# Substitutions in a nanobody against a DUF7674 domain protein

The target was a DUF7674 domain-containing protein from Leucobacter viscericola, possibly just one domain of it: MRLPDDNDFIAPEDDAFIPPEDNEFCIALVKAVPALAPLMKKHLEMEEGELLSYMFLSEVARWAEENALTNTEDVRLVIDALNEGLETGEGDVPNLIAVGFGESPGLKGAVIPLLTGELREWYDYDSGITSTPPRLRSQ

The starting nanobody was: EVQLQASGGGLVQAGGSLRLSCAASRSNFRPPYMGWYRQAPGKQRELVASIFGARITKYPDSVKGRFAISRDNAENTVYLQMNSLKPEDTAVYYCNTPVGYGRDFWGQGTQVTVSS

Co-folded model of the target and the binder:
Amino acid sequence: MRLPDDNDFIAPEDDAFIPPEDNEFCIALVKAVPALAPLMKKHLEMEEGELLSYMFLSEVARWAEENALTNTEDVRLVIDALNEGLETGEGDVPNLIAVGFGESPGLKGAVIPLLTGELREWYDYDSGITSTPPRLRSQ
Amino acid sequence: EVQLQASGGGLVQAGGSLRLSCAASRSNFRPPYMGWYRQAPGKQRELVASIFGARITKYPDSVKGRFAISRDNAENTVYLQMNSLKPEDTAVYYCNTPVGYGRDFWGQGTQVTVSS
Repeated sequence: MRLPDDNDFIAPEDDAFIPPEDNEFCIALVKAVPALAPLMKKHLEMEEGELLSYMFLSEVARWAEENALTNTEDVRLVIDALNEGLETGEGDVPNLIAVGFGESPGLKGAVIPLLTGELREWYDYDSGITSTPPRLRSQ
Repeated sequence: EVQLQASGGGLVQAGGSLRLSCAASRSNFRPPYMGWYRQAPGKQRELVASIFGARITKYPDSVKGRFAISRDNAENTVYLQMNSLKPEDTAVYYCNTPVGYGRDFWGQGTQVTVSS
């Protein structure tokens, strides 16, 4: 399906462009995992109402590390949702997850054993345990 | 501008079943989260099922085990299977997806009436 011209917007060559599907994914993630609502509220307050999706997922990674032992079921739900995004996400969403969450320096301790599926494969690649990245879903 | 269309409601006897469908006006609209809500007269709208992606589902205790949400990725349609219906399930049912933080996009509702 070819998108309309306004949906084909090509941002200037600055690094500030964030694809709309990335913001939609982050909003949906918080809806699916209400424990993340305070984190999203703080993110929006610090960023003057802007959702910076790659930064937000890095914040989710730090949150997951901090909550891995005390709120394990919520962290598992986040991990499951991120794996759903890697499998079924549109457009930039798989890259958002692999880079924003998967490359986060926040993934360094208690959360690591909870990583499953393709998300764990991205962690293994980003940390140097494996040398070949998982294949990104293309569309 | 996306319009969500809920359908499949009707009159059914207690113990019966219905399946509701939620379809978007655009065939390429595939939100990561979809929710089914209901509102009975004089009551607040309440969530009765949600799905994230294809398989992460949640239900309140009042319908758990009786209602099942699913998504057909090929048809881009979200379904609500309602079994063992009770008179207290009588309500207008809506499907909804978030389109922005703090704002919800509401679909048109479908009436479900369960007679005793």

The site covered two largely helical stretches of the target, Pro20 to Pro34 and Leu77 to Thr88, plus Glu90 in a loop. It mixed small hydrophobic residues with Lys31 and several acidic side chains.

All structures and binding effects here were model predictions, and experiments might show something different. Numbering is sequential along each chain rather than by an antibody scheme. Every substitution was in the nanobody, and each round was compared with the incumbent, the best design up to that point.

## Round 1: p.Phe52Tyr and p.Asp104Phe

With Tyr52 in CDR2 and Phe104 in CDR3, the nanobody was predicted to bind far worse, and the starting design stayed. Phe52 had rested on target Phe25, Ala28, Ala32, Ala81 and Glu84, while Asp104 had formed a salt bridge with target Lys31. The variant could not be placed reliably. A hydroxyl on a largely nonpolar patch and the loss of an ion pair were both plausible costs.

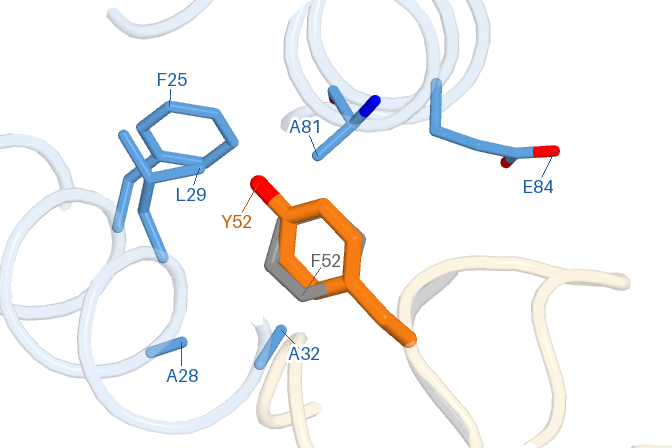
The p.Phe52Tyr substitution on the earlier pose near target Phe25, Ala28 and Ala81, with the old side chain gray, the new one orange and the target blue. Here and below, any dashes link polar atoms that lie close in one sampled model; a bond that most other predictions lack is treated as absent in the text.

## Round 2: p.Tyr33Glu, p.Gly53Ser and p.Arg55His

The predicted effect of these CDR1 and CDR2 substitutions was strongly negative, and no dependable pose emerged. Tyr33 had covered target Ala28, Lys31 and Ala32, Gly53 had grazed target Glu84 and Thr88, and Arg55 had paired with target Glu84 and Glu87. Glutamate probably suited the alanines poorly, and a mostly neutral histidine would replace little of arginine's charge.

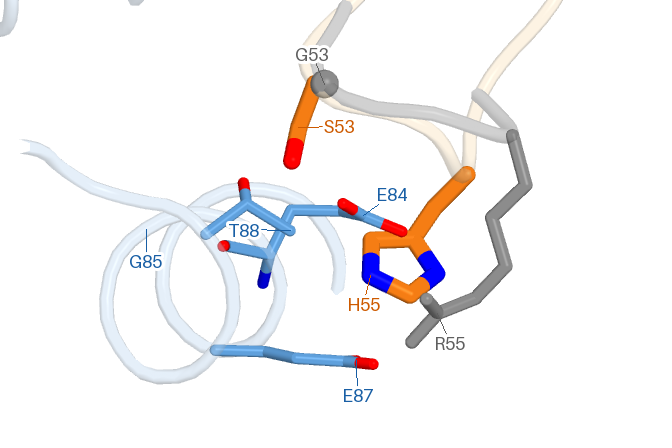
The p.Arg55His and p.Gly53Ser substitutions on the earlier pose, near target Glu84, Glu87 and Thr88.

## Round 3: p.Arg30Phe, p.Tyr33Asp and p.Ala54Val

This trio was expected to reduce affinity sharply. Arg30 in CDR1 had leaned on target Glu90, and the Ala54 backbone had hydrogen-bonded to target Glu84. The variant's position was too uncertain to read new contacts. As in round 2, an acid had replaced the ring at 33, a suspect that could not be separated from its companions.

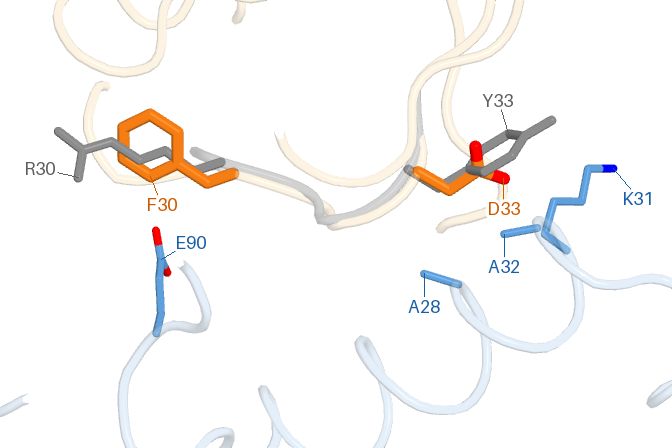
The p.Tyr33Asp and p.Arg30Phe substitutions on the earlier pose, near target Ala28, Lys31, Ala32 and Glu90.

## Round 4: p.Ala54Arg, p.Lys58Asn and p.Tyr101Asp

These three were expected to enhance affinity, and the variant became the incumbent. Arg54 kept the backbone hydrogen bond to target Glu84. Asn58 lacked the glancing contacts of Lys58, and Asp101 in CDR3 gave up the tyrosine's packing on target Met40 and Leu44. The pose shifted, and Arg30 left target Glu90.

The contacts did not explain the gain, although an arginine beside an acidic helix may have helped.

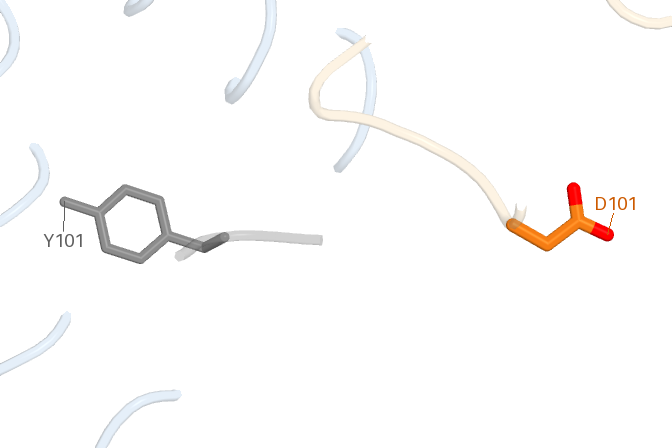
The p.Tyr101Asp substitution, with the old binder laid onto the new pose and no target residue close enough to draw.

## Round 5: p.Phe29Gly, p.Pro32Val and p.Pro98Leu

The predicted effect was positive, so all three were carried forward. In CDR3, Pro98 had touched target Ile27 and Lys31, and Leu98 also reached Glu24 and Ala28. In CDR1, Val32 added target Glu24 to the proline's contact with Ala28. Gly29 only brushed target Glu90, where Phe29 had made no lasting contact. Fuller hydrophobic coverage of the helix plausibly helped.

As the pose moved, Arg26 and Asp104 gained salt bridges to target Glu24 and Lys31, respectively, and Asn58 hydrogen-bonded to the backbone of target Ala32. Tyr33 slipped off target Ala28 and Ala32, and Arg55 lost target Glu87.

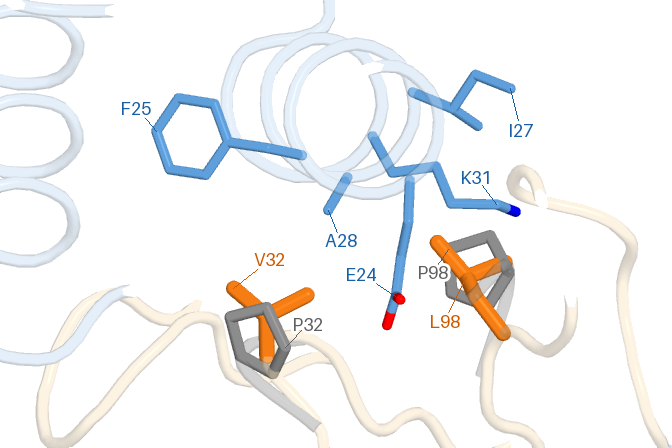
The p.Pro98Leu and p.Pro32Val substitutions, with the old binder on the new pose, near target Glu24, Ile27, Ala28 and Lys31.

## Round 6: p.Asn28Pro, p.Phe52Trp and p.Gly100Arg

This combination was predicted to bind much worse and yielded no trustworthy pose. Asn28 and Gly100 had been peripheral, whereas Phe52 had sat among target Phe25, Ala28, Leu29, Ala32 and Ala81. Tryptophan may have been too bulky there, though proline could also have distorted CDR1.

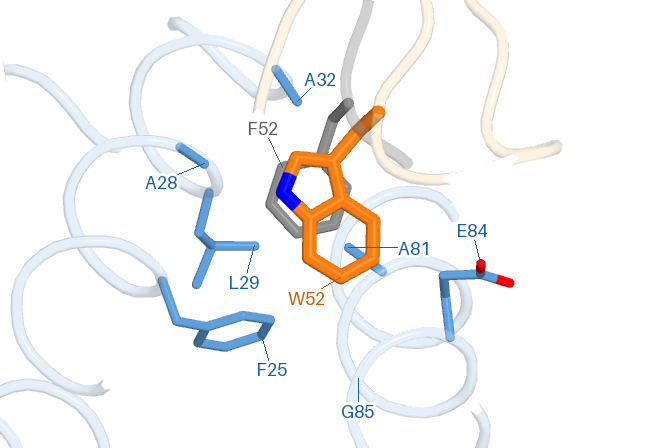
The p.Phe52Trp substitution among target Phe25, Ala28, Leu29, Ala32 and Ala81.

## Round 7: p.Tyr33Phe and p.Gly100Lys

With Phe33 and Lys100, the design was predicted to bind better and took over as incumbent. Tyr33 had retained only target Lys31, but Phe33 covered Ala28 and Ala32 as well, a nonpolar surface that probably suited a ring without a hydroxyl. Gly100 had hardly met the target, whereas Lys100 lay against target Pro20 and Glu21 and formed a salt bridge with Glu90.

In the adjusted pose, the Val32 backbone hydrogen-bonded to target Glu24, Phe52 reached target Glu84, and Ile56 met target Leu77. Either substitution could have driven the gain.

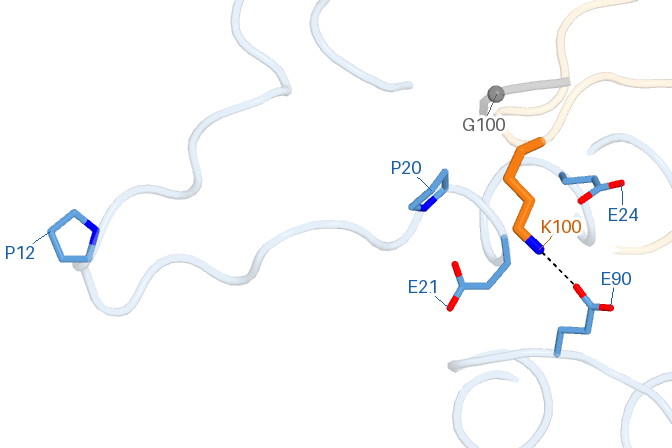
The p.Gly100Lys substitution near target Pro20, Glu21, Glu24 and Glu90.

## Round 8: p.Arg54Ser, p.Lys100Gly and p.Asp101Ser

Together these were expected to reduce affinity, and none was kept. In the incumbent, Arg54 packed on target Glu84 and Thr88 and formed salt bridges with Glu84 and Glu87. Ser54 offered only hydrogen bonds to Glu84. Gly100 surrendered the lysine's packing and its bridge to target Glu90, while Ser101 settled on target Pro20. Removing positive charge from these acidic margins likely outweighed that new contact.

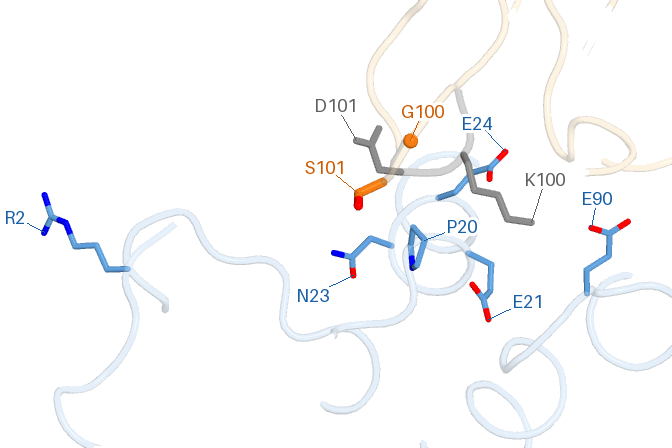
The p.Asp101Ser and p.Lys100Gly substitutions near target Pro20, Glu21, Glu24 and Glu90.

## Round 9: p.Phe33Ala and p.Ile56Val

Shrinking these side chains had a large negative predicted effect. Ala33 merely grazed target Ala28, giving up the ring's broad coverage. In CDR2, Ile56 had spanned target Leu77 and Asp80, but Val56 reached only Asp80. The nanobody shifted, losing the Arg26 and Val32 bonds to target Glu24 and a hydrogen bond from framework Tyr37 to target Lys31. Lost hydrophobic bulk may have unsettled these polar contacts.

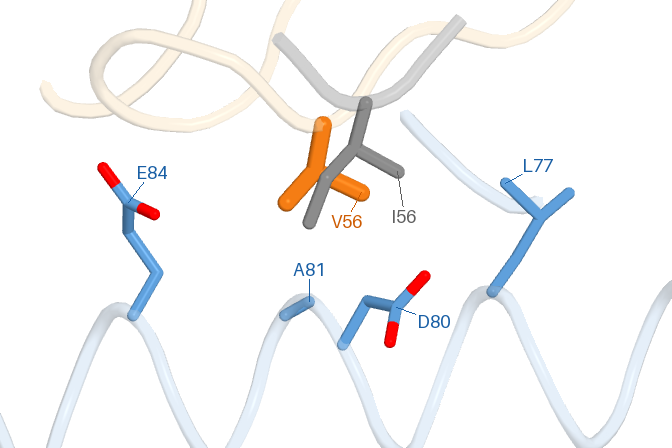
The p.Ile56Val substitution near target Leu77, Asp80, Ala81 and Glu84.

## Round 10: p.Pro31Asn, p.Ile56Ser and p.Gly102Ser

The variant carrying these three was predicted to bind far worse. Ser56 exchanged isoleucine's packing on target Leu77 and Asp80 for hydrogen bonds to Asp80 and Glu84. Asn31 lost the proline's faint contact with target Glu24, and Ser102 packed on target Ile27, which glycine had only brushed.

The pose changed, giving Arg30 a salt bridge to target Glu90 but pulling Arg26 and Val32 off target Glu24. The new polar contacts apparently did not repay the losses.

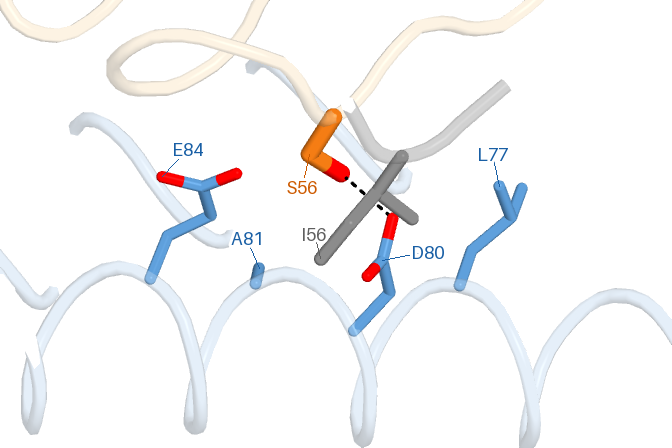
The p.Ile56Ser substitution near target Leu77, Asp80 and Glu84.

## Round 11: p.Arg54Asn, p.Asn96Gln and p.Leu98Lys

A steep reduction in affinity was expected from this set, which the model could not position with confidence. Asn54 removed the charge facing target Glu84 and Glu87. Gln96 lengthened a CDR3 side chain that had hydrogen-bonded to target Lys31. Lys98 put a positive charge where leucine had packed on target Ile27 and Ala28, beside Lys31. Any of these could have contributed.

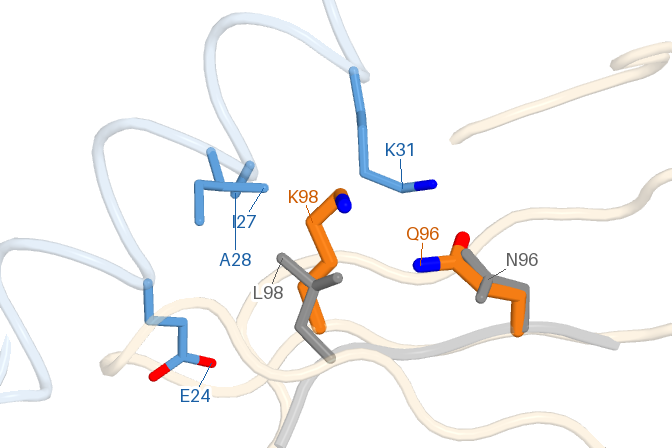
The p.Leu98Lys and p.Asn96Gln substitutions on the earlier pose, near target Glu24, Ile27, Ala28 and Lys31.

## Round 12: p.Arg26Lys, p.Phe52Leu and p.Asp104Ser

Predicted affinity was essentially unchanged by these substitutions, so the incumbent stayed. Lys26 and Ser104 lost the salt bridges to target Glu24 and Lys31, respectively. Leu52 kept target Ala28, Ala32, Ala81 and Glu84 but fell short of Phe25 and Leu29. Ile56 traded target Leu77 for Glu84.

Lys100 picked up a bridge to target Glu24, perhaps compensating. Here, neither the original bridges nor an aromatic ring at 52 seemed indispensable.

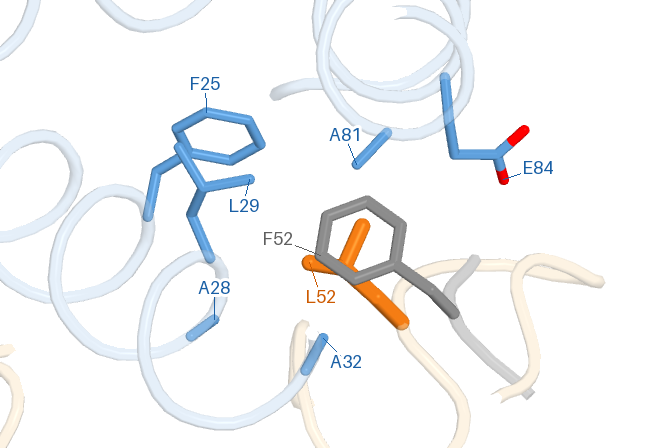
The p.Phe52Leu substitution among target Phe25, Ala28, Leu29, Ala32 and Ala81.

## Round 13: p.Val32Ile, p.Thr57Lys and p.Leu98Ala

The predicted effect of this group was heavily negative. Ala98 kept target Ile27 and Ala28 but no longer reached Glu24 or Lys31. Ile32 packed on target Phe25, losing valine's contacts with Glu24 and Ala28. Lys57 dropped threonine's slight contact with target Leu77. The displaced pose also cost the Arg26 bridge and the Tyr37 hydrogen bond, suggesting that the fit along this helix was sensitive to side-chain size.

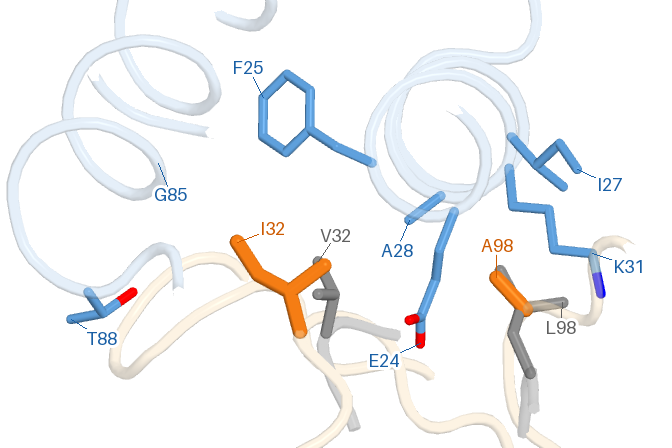
The p.Leu98Ala and p.Val32Ile substitutions near target Glu24, Phe25, Ile27, Ala28 and Lys31.

## Round 14: p.Gly29Ser, p.Ile56Tyr and p.Asn58Ala

With these in place, the nanobody was predicted to bind much worse and had no credible pose. Gly29 had made little contact, but Ile56 and Asn58 had both packed on target Leu77. Tyrosine may have crowded that spot, and alanine could not reproduce asparagine's hydrogen bond to the backbone of target Ala32.

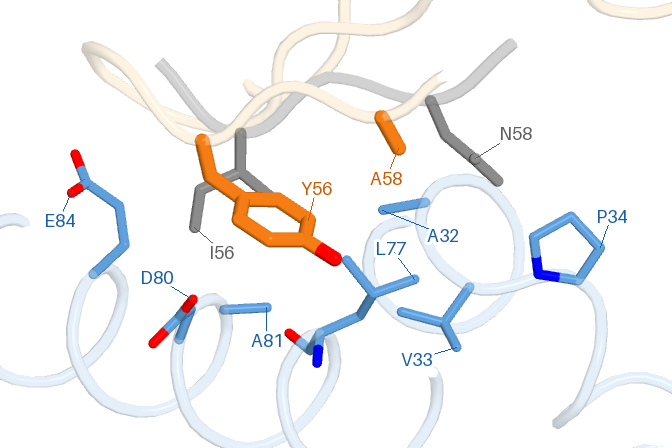
The p.Ile56Tyr and p.Asn58Ala substitutions near target Ala32, Pro34, Leu77 and Asp80.

## Round 15: p.Gly53Asn, p.Leu98Val and p.Asp104Glu

These substitutions were expected to reduce affinity greatly, and the pose was unresolved. Glu104 preserved the charge that had paired with target Lys31. Likelier causes were Val98, shorter than the leucine that had spanned target Glu24 to Lys31, or Asn53, which added bulk and restricted the backbone near target Glu84.

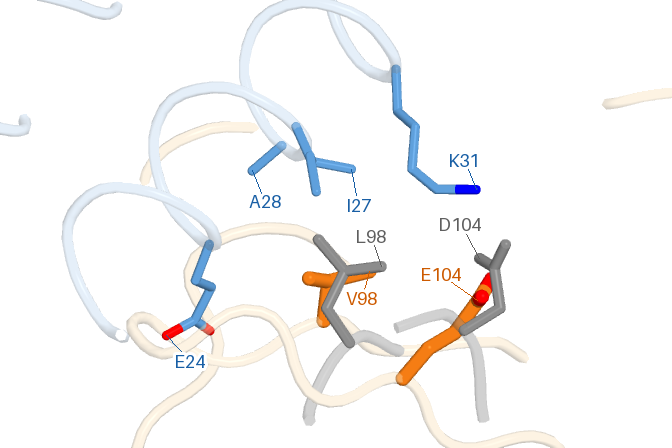
The p.Leu98Val and p.Asp104Glu substitutions on the earlier pose, near target Glu24, Ile27, Ala28 and Lys31.

## Round 16: p.Phe33Leu, p.Phe52Tyr and p.Ile56Ala

The predicted effect was again strongly negative, with no reliable placement. Phe33 and Phe52 had shared target Ala28 and Ala32, and Ile56 had covered target Leu77. Removing one ring, making the other more polar and truncating the isoleucine probably disrupted the central hydrophobic contact.

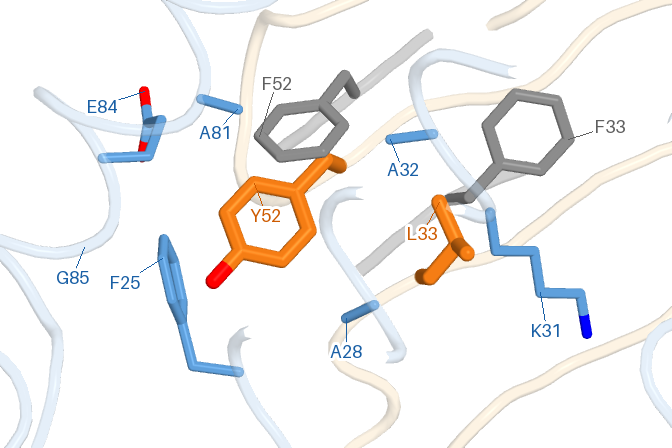
The p.Phe52Tyr and p.Phe33Leu substitutions near target Phe25, Ala28, Lys31, Ala32 and Ala81.

## Round 17: p.Asn28Leu and p.Phe52Tyr

This pair was predicted to bind far worse. Leu28 made no stable contact, where asparagine had only skimmed target Glu90. Tyr52 lost target Phe25 and Leu29, and the shifted pose separated Arg26 and Val32 from target Glu24. Leu52 had lost those same hydrophobic partners in a variant with no predicted penalty, so tyrosine's extra length or hydroxyl was the more plausible problem, although it was never tested alone.

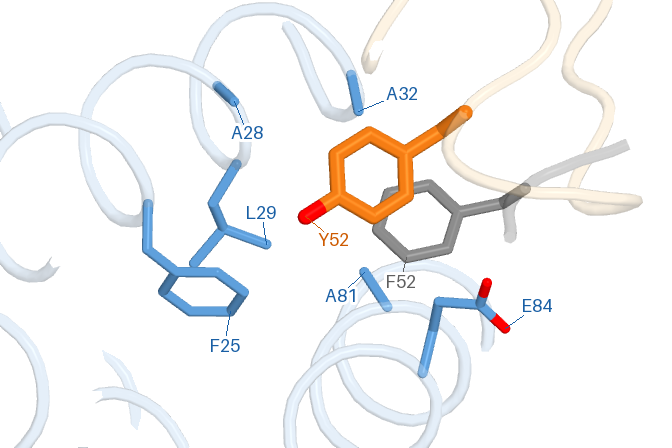
The p.Phe52Tyr substitution among target Phe25, Ala28, Leu29, Ala32 and Ala81.

## The resulting design

The best design overall came from round 7 and combined p.Phe29Gly, p.Pro32Val, p.Tyr33Phe, p.Ala54Arg, p.Lys58Asn, p.Pro98Leu, p.Gly100Lys and p.Tyr101Asp. It was predicted to bind far better than the start, with a confidently modelled interface.

Its sequence was: EVQLQASGGGLVQAGGSLRLSCAASRSNGRPVFMGWYRQAPGKQRELVASIFGRRITNYPDSVKGRFAISRDNAENTVYLQMNSLKPEDTAVYYCNTLVKDGRDFWGQGTQVTVSS

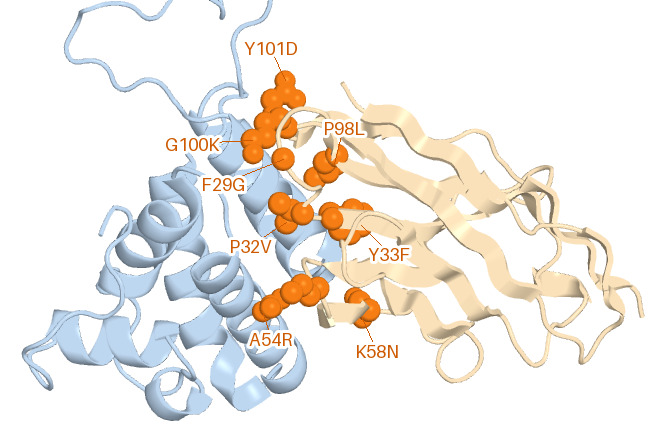
The whole final complex, with the target pale blue, the nanobody pale orange and the side chains that differ from the start as orange spheres.

## What this target wants from a binder

The predictions favored a well-fitted hydrophobic center. Nanobody Phe33 and Phe52 covered the patch around target Ala28 and Ala32, Val32 and Leu98 lined the helix from target Glu24 to Lys31, and Ile56 covered target Leu77. Leucine appeared tolerable at 52.

Around that center, they favored positive charge facing the target's acids, with Arg54 at Glu84 and Glu87 and Lys100 at Glu90. Nanobody Tyr37 and Asn96 supplied hydrogen bonds to target Lys31, and Asn58 to the backbone of target Ala32. The Arg26 and Asp104 salt bridges looked more replaceable.

The models disfavored variants with tyrosine or tryptophan at 52, acidic or smaller side chains at 33, smaller or charged ones at 98, and any tested replacement for Ile56. Because substitutions always came in groups, each of these preferences remained an inference.